# Designing a minibinder against an HMA domain

The surface covered by this binder was a helix and its neighbouring loops on an HMA domain-containing protein from Candidatus Uhrbacteria.

Target sequence: MLLNLLQQKKVRSHIPVQWVCIAAQFLSNNHMHDLIFNIKNLTCDACVKVSMITLRKLPGVTDVSVDISTGAARLTSEKLIHPNDVTEALKNKGYDVAF

Starting binder, 92 residues: SKILRAKRIVRLTLRKADKATSTSDLFDIMADFFTEVRKVVGKHKKALKAVEKAMYKTMNEVEESSGKKAIRLVKRLARKILRILKKHLPNQ

Structure prediction before any mutation:
């Protein structure tokens, strides 16, 4: 949302540093990306722990939540993570992913 | 045979644990170990539950550990898993 507002404002050399710093701090505090997907065959607590540890190693990941009963997963990151990177990381550990 | 495959998986895991340089390495070793052990266990429900319990317990202990202690925990896990598989899986 705030990123779109900055894009609508043309970048000018006259923009005061104060305004740039305020925008950067606000984007840093509120600019997170969520990926929502389902992890198949999570039948045990060890399975969930392997999945969460694997996902936490992806670049920029700040939070991971997984519901063992449903397989529902949420990955929060500071950078965009391609769904293929999630799929490959979990498949290498024996888990299929559905987006 | 499943027990011969299990012995090979354990031997490899012990070697990898000796070379581990971080707890992150040890978690990768445990994750790969778990994956290979599940292939050996297949659909044997009692063996699988015993393996899962041991894996989860050790993963939690390693999270609270570091250095040589963490390596020792992973090696203990590998040996314990072999005992579990020998107890539950059929002989050759």
């Amino acid at each position: 949302m705030l990123l779109n507002l900055l894009q609508q404002k043309k970048v000018r050399s006259h923009i005061p540093v104060q305004w740039v710093c305020i925008a950067a701090q606000f984007l840093s505090n509120n600019h997170m990306h969520d990926l929502i997907f389902n992890i198949k065959n999570l039948t045990c607590d060890a399975c969930v722990k392997v999945s969460m540890i694997t996902l936490r190693k992806l670049p920029g990941v700040t939070d991971v939540s997984v519901d063992i009963s449903t397989g529902a997963a949420r990955l929060t990151s500071e950078k965009l993570i391609h769904p293929n990177d999630v799929t490959e990381a979990l498949k290498n550990k024996g888990y299929d992913v559905a987006f | 045979s499943k027990i011969l495959r299990a012995k090979r998986i354990v031997r490899l895991t012990l070697r990898k644990a000796d070379k581990a340089t971080s707890t992150s390495d040890l978690f990768d070793i445990m994750a790969d170990f778990f994956t290979e052990v599940r292939k050996v266990v297949g659909k044997h429900k009692k063996a699988l539950k015993a393996v899962e319990k041991a894996m989860y317990k050790t993963m939690n202990e390693v999270e609270e550990s570091s250095g040589k202690k963490a390596i020792r925990l992973v090696k203990r896990l590998a040996r314990k898993i072999l005992r579990i598989l020998k107890k539950h899986l059929p002989n050759q």

On the target, C44, A46, C47, V50 and I53 formed a largely nonpolar strip, bordered by D45, Y95 and the lysines K49, K57 and K93. The binder lay across it with helices 2 and 3. All structures and binding effects here were computed, and none was measured. Each variant was made by mutating the best design so far and was compared with it.

## Y56F and L85F

Binder Y56, in helix 3, packed against target D45, A46 and K49, while L85, in helix 4, had no steady target contact. With phenylalanine at both, the variant was a better predicted binder and was carried forward.

F56 kept the same neighbours, suggesting that the ring did the packing and the hydroxyl was dispensable. Binder F34 gained contact with target V50, and binder R38 lost its hydrogen bond to the backbone of target K93. Neither mutation could be credited alone.

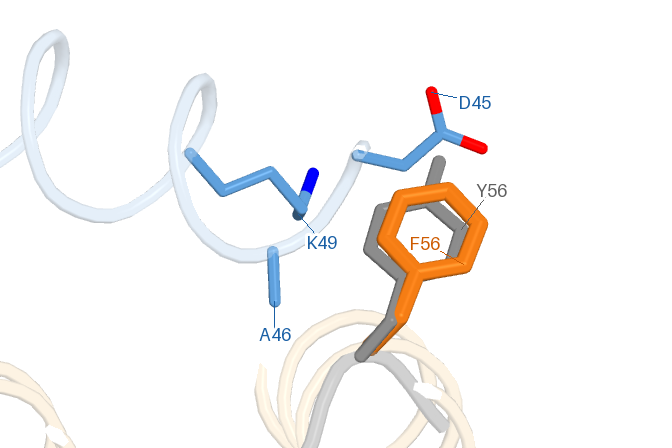
Y56F beside target D45, A46 and K49, with the old side chain gray, the new one orange and target residues blue. In every panel, a dashed line is a polar contact in that particular model; the discussion ignores those that don't recur across predictions.

## A31M, F34H and F56M

In helix 2, A31 touched target V50, and F34 covered target C44, A46, C47 and V50. F56 lay on target D45, A46 and K49. Changing all three was expected to hurt greatly.

No reliable binding arrangement emerged. Methionine may have crowded the space at 31, and histidine put polar atoms against the nonpolar strip.

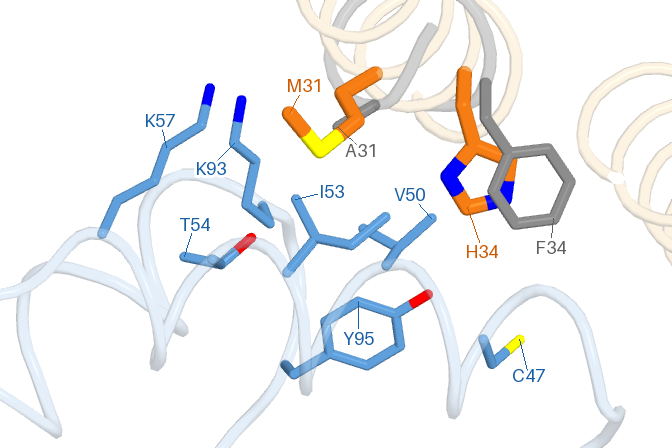
F34H and A31M near target C47, V50, I53 and K93.

## D28S

Binder D28, in helix 2, packed on target K57 and formed a salt bridge with it. Serine scored above aspartate and was kept.

S28 only grazed target I53 and K57, so the contacts did not explain the gain. An exposed salt bridge may not repay the cost of stripping water from its charges.

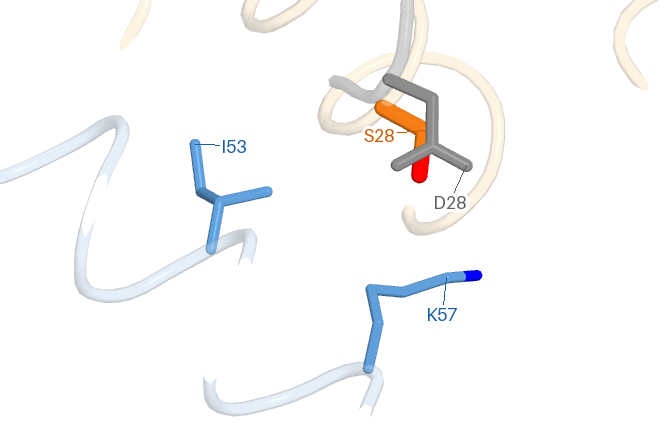
D28S beside target I53 and K57.

## F34W, F56H and E63A

F34 and F56 lay on either side of target A46, and E63, in helix 3, formed a salt bridge with target K49. Replacing them gave a much poorer predicted binder.

Its placement was uncertain. Tryptophan may have been too bulky, histidine was more polar than phenylalanine, and alanine could not pair with a lysine.

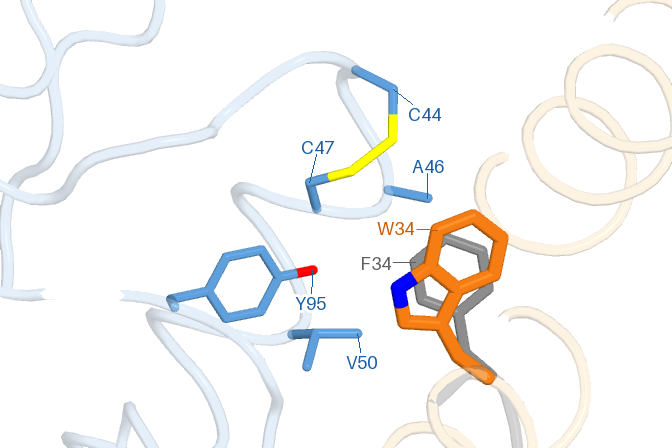
F34W near target C44, A46, C47 and V50, overlaid on the earlier pose.

## F27V, F34N and R38Y

Along helix 2, F27 packed on target I53, F34 covered the strip, and R38 hydrogen-bonded to target Y95. This variant scored far below the best design so far.

The model could not dock it convincingly. Trading two rings for smaller side chains, one of them polar, probably left the strip poorly covered.

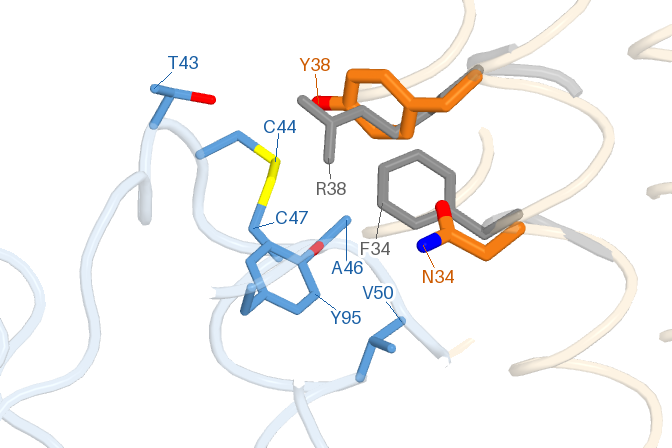
F34N and R38Y near target T43, C44, C47 and Y95, overlaid on the earlier pose.

## A31I, F34I and F56W

A31 and F34 shared target V50, while F56 rested on target D45, A46 and K49. These hydrophobic replacements were expected to hurt badly.

The predicted complex was unreliable. Shape probably mattered as well as hydrophobicity, since branched isoleucine fills space differently from a methyl group or a flat ring.

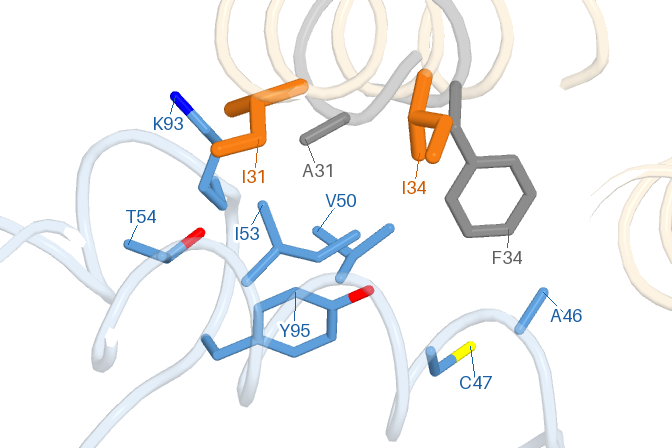
F34I and A31I near target A46, C47 and V50, overlaid on the earlier pose.

## T35K and R38K

In helix 2, T35 packed on target K93 and R38 bonded to target Y95. Two lysines made a far poorer predicted binder.

No dependable pose was found. K35 would bring a positive charge near target K93, and K38 might not reproduce arginine's hydrogen bond.

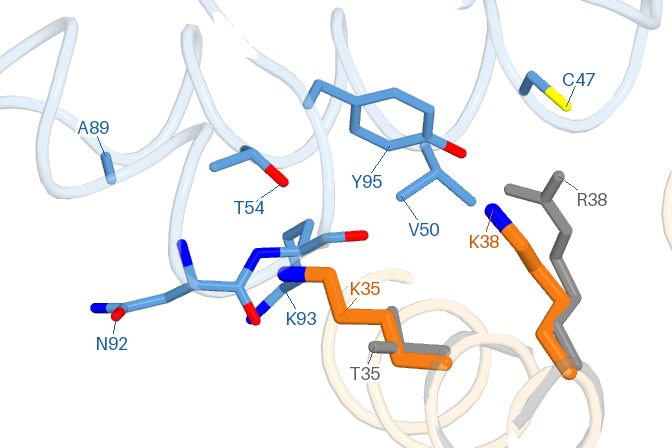
T35K and R38K near target N92, K93 and Y95, overlaid on the earlier pose.

## E52D and M59F

In helix 3, E52 touched target C44 and M59 touched target K49. The variant scored about level with the best design so far and was not adopted.

D52 still reached C44, and F59 spread over target A46, K49, V50 and I53. Binder S28 gained a hydrogen bond to target K57, while R38 switched from target Y95 to T43. Broader contact did not guarantee better predicted binding.

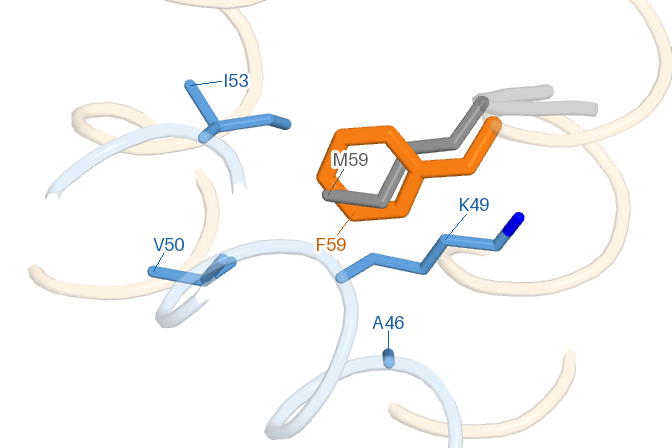
M59F beside target A46, K49, V50 and I53.

## S28E, R38M and F56Y

S28 brushed target I53 and K57, R38 bonded to target Y95, and F56 packed on target D45, A46 and K49. Together, the mutations were expected to hurt.

E28 restored a salt bridge to K57, M38 had no steady partner, and Y56 packed as before. The result fitted the earlier preferences for serine and phenylalanine, although the lost arginine could also have been responsible.

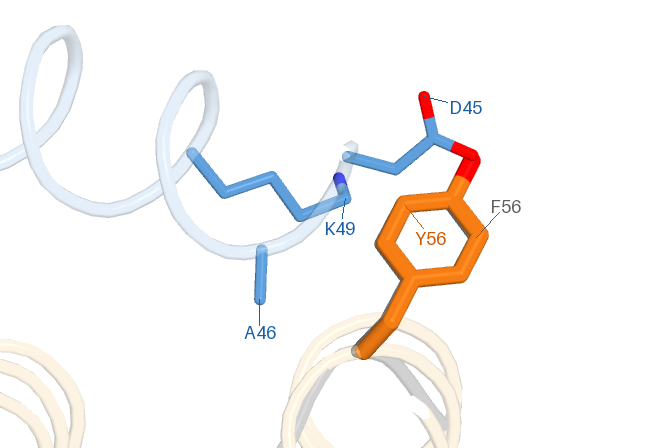
F56Y beside target D45, A46 and K49.

## S24Y and M59E

S24, in helix 2, hydrogen-bonded to target K57, and M59 lay against target K49. The pair scored far below the best design so far.

The binder's position was unresolved. Glutamate could in principle pair with K49, but would also place a charge near the nonpolar strip. Tyrosine may have been too large to replace serine.

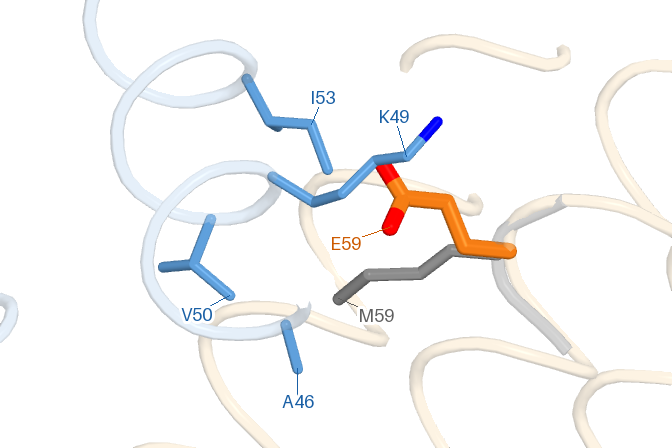
M59E near target A46, K49, V50 and I53, overlaid on the earlier pose.

## L12K and F56A

L12, in helix 1, had no steady target contact, whereas F56 covered target D45, A46 and K49. This variant was a poorer predicted binder.

A56 hardly reached those residues, and K12 stayed off the interface. Binder S28 gained packing and a hydrogen bond with target K57. The missing ring was a likely cause, though K12 might have disturbed the binder's fold.

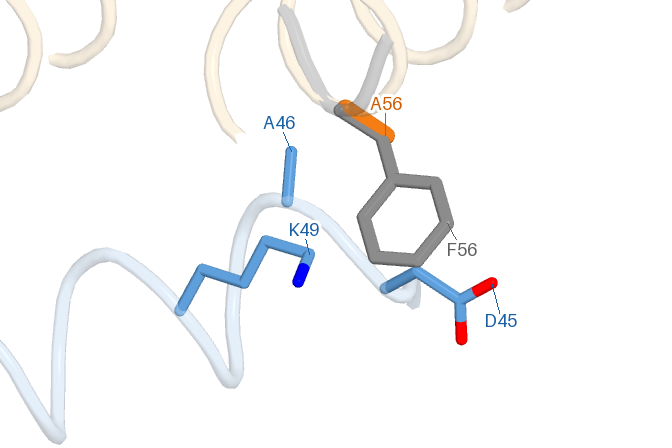
F56A beside target D45, A46 and K49.

## F27E

Binder F27 packed on target I53. Glutamate alone was expected to hurt severely.

No trustworthy complex was obtained. In this particular sequence, the ring may have been needed to cover I53 or to support the binder's helices.

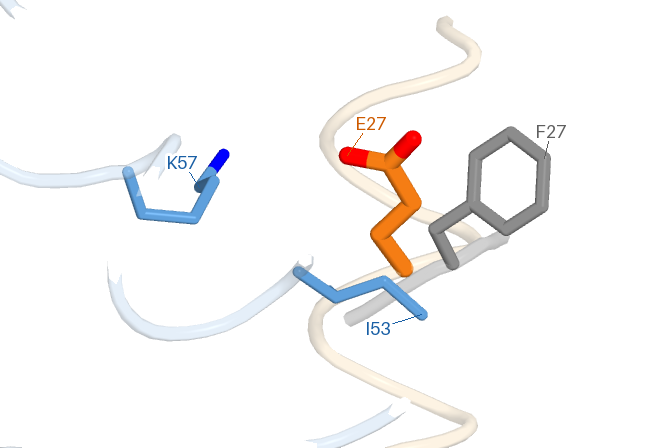
F27E near target I53 and K57, overlaid on the earlier pose.

## M59Y and N60P

Both residues met target K49, M59 by packing and N60 by a hydrogen bond. The result was a much poorer predicted binder.

It lacked a credible pose. Proline has no backbone NH and probably disrupted helix 3, so little could be learned about tyrosine.

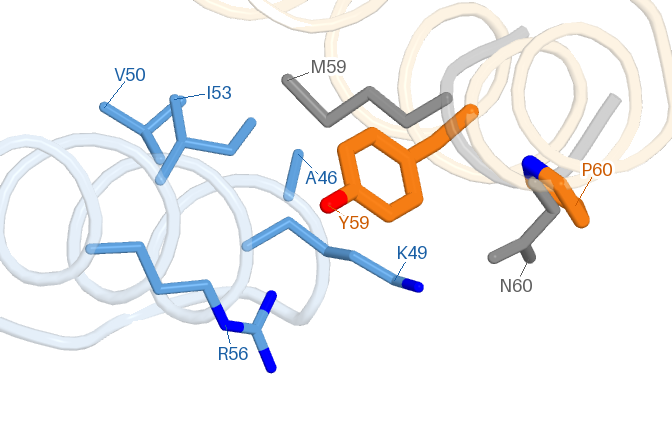
M59Y and N60P near target K49, V50 and I53, overlaid on the earlier pose.

## F27E, F33M and M55T

F27 lay on target I53, F33 in helix 2 had no steady target contact, and M55 in helix 3 just reached target A46. This combination scored above the best design so far and replaced it.

E27 packed on I53, presumably through its methylene groups. T55 settled against A46, M33 stayed off the interface, and binder M59 gained contact with I53. Since F27E alone had scored so poorly, one or both companions evidently changed its effect, perhaps by adjusting how the helices packed.

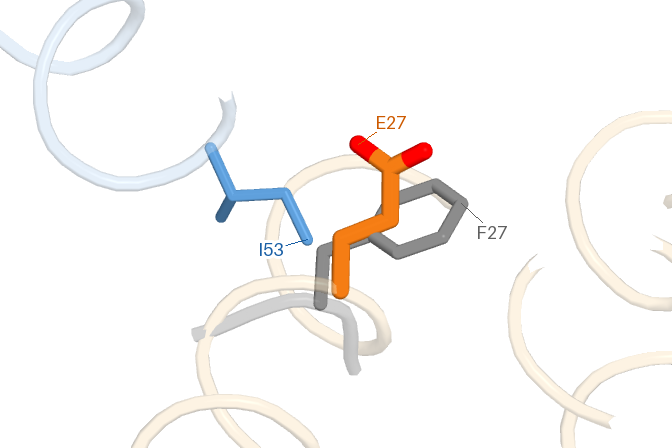
F27E beside target I53.

## E27M, E52V and M59Q

E27 touched target I53, E52 touched target C44, and M59 spanned target K49 and I53. Replacing them was expected to hurt greatly.

M27 and V52 kept those contacts, but Q59 lay on target A46 and K49, leaving I53. Elsewhere, binder D25 formed a salt bridge with target K57, F34 touched target C44, and R38 bonded to target T43. A polar amide at 59, or the removal of two acids facing a lysine-rich surface, may have outweighed these additions.

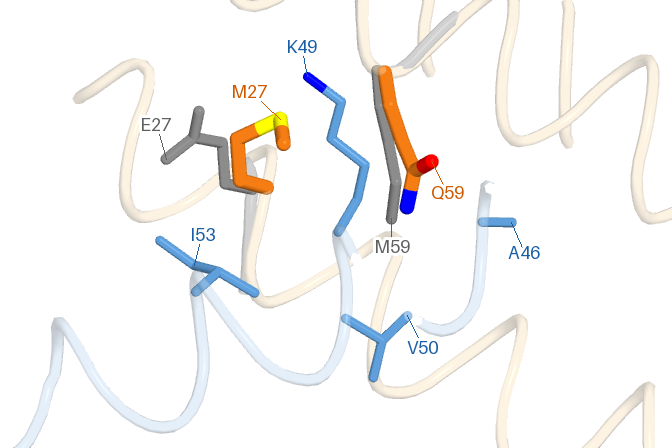
M59Q and E27M beside target A46, K49, V50 and I53.

## S24E, D32S and T35I

In helix 2, S24 bonded to target K57, D32 formed a salt bridge with target K93, and T35 packed on K93. The variant scored far below the best design so far.

E24 had no steady contact and S32 scarcely reached K93. I35 packed on target V50, K93 and Y95, and S28 bonded to K57, but these gains apparently did not offset the lost polar contacts.

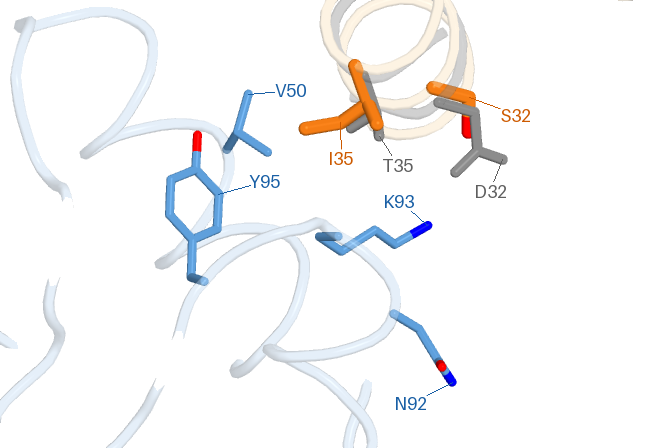
T35I and D32S beside target V50, N92, K93 and Y95.

## E27K

Binder E27 rested on target I53. Reversing its charge gave a far poorer predicted binder.

The binder adopted a different pose, in which K27 packed on target F26 and hydrogen-bonded to its backbone and to target N29. Repulsion from target lysines such as K57 may have disfavoured the original site.

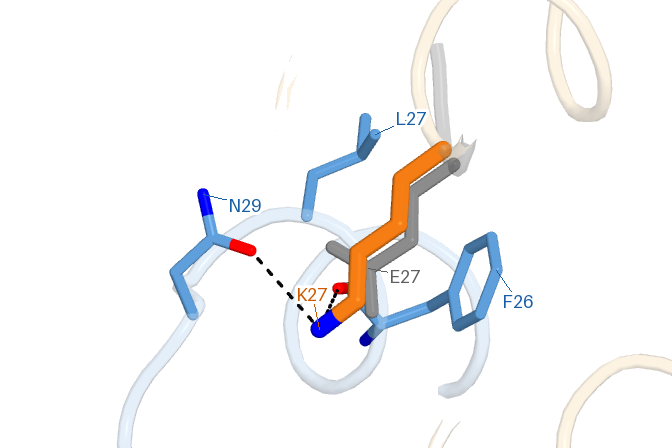
E27K near target F26, L27 and N29, with the old binder overlaid on the new pose.

## What this target wants from a binder

The best design overall carried Y56F, L85F, D28S, F27E, F33M and M55T. It was a far better predicted binder than the start, with a confidently modelled interface.

Final sequence: SKILRAKRIVRLTLRKADKATSTSDLESIMADMFTEVRKVVGKHKKALKAVEKATFKTMNEVEESSGKKAIRLVKRLARKILRIFKKHLPNQ

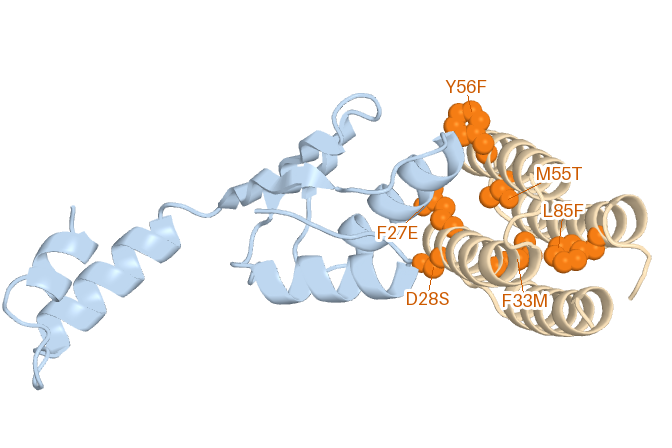
The final complex, with the target pale blue, the binder pale orange and side chains that differ from the start as orange spheres.

The predictions favored close-fitting nonpolar side chains at the centre: binder F34 over target A46, C47 and V50, F56 over target D45, A46 and K49, a small A31 against target V50, and M59 across target K49 and I53. Phenylalanine also appeared tolerable at 59. Binder E52 and T55 added packing on target C44 and A46.

At the rim, they favored keeping polar partners for the target's lysines: S24 for K57, D32 for K93 with T35 packed alongside, and N60 and E63 for K49. Serine was preferred to an acid at 28, and glutamate suited 27 only alongside F33M and M55T.

The predictions argued against lysine at 27 and, less directly, against replacing F34, shrinking F56, putting polar groups at 59, adding positive charge near target K93 or placing proline in helix 3. Those latter lessons came from mutations made together, so each remains an inference.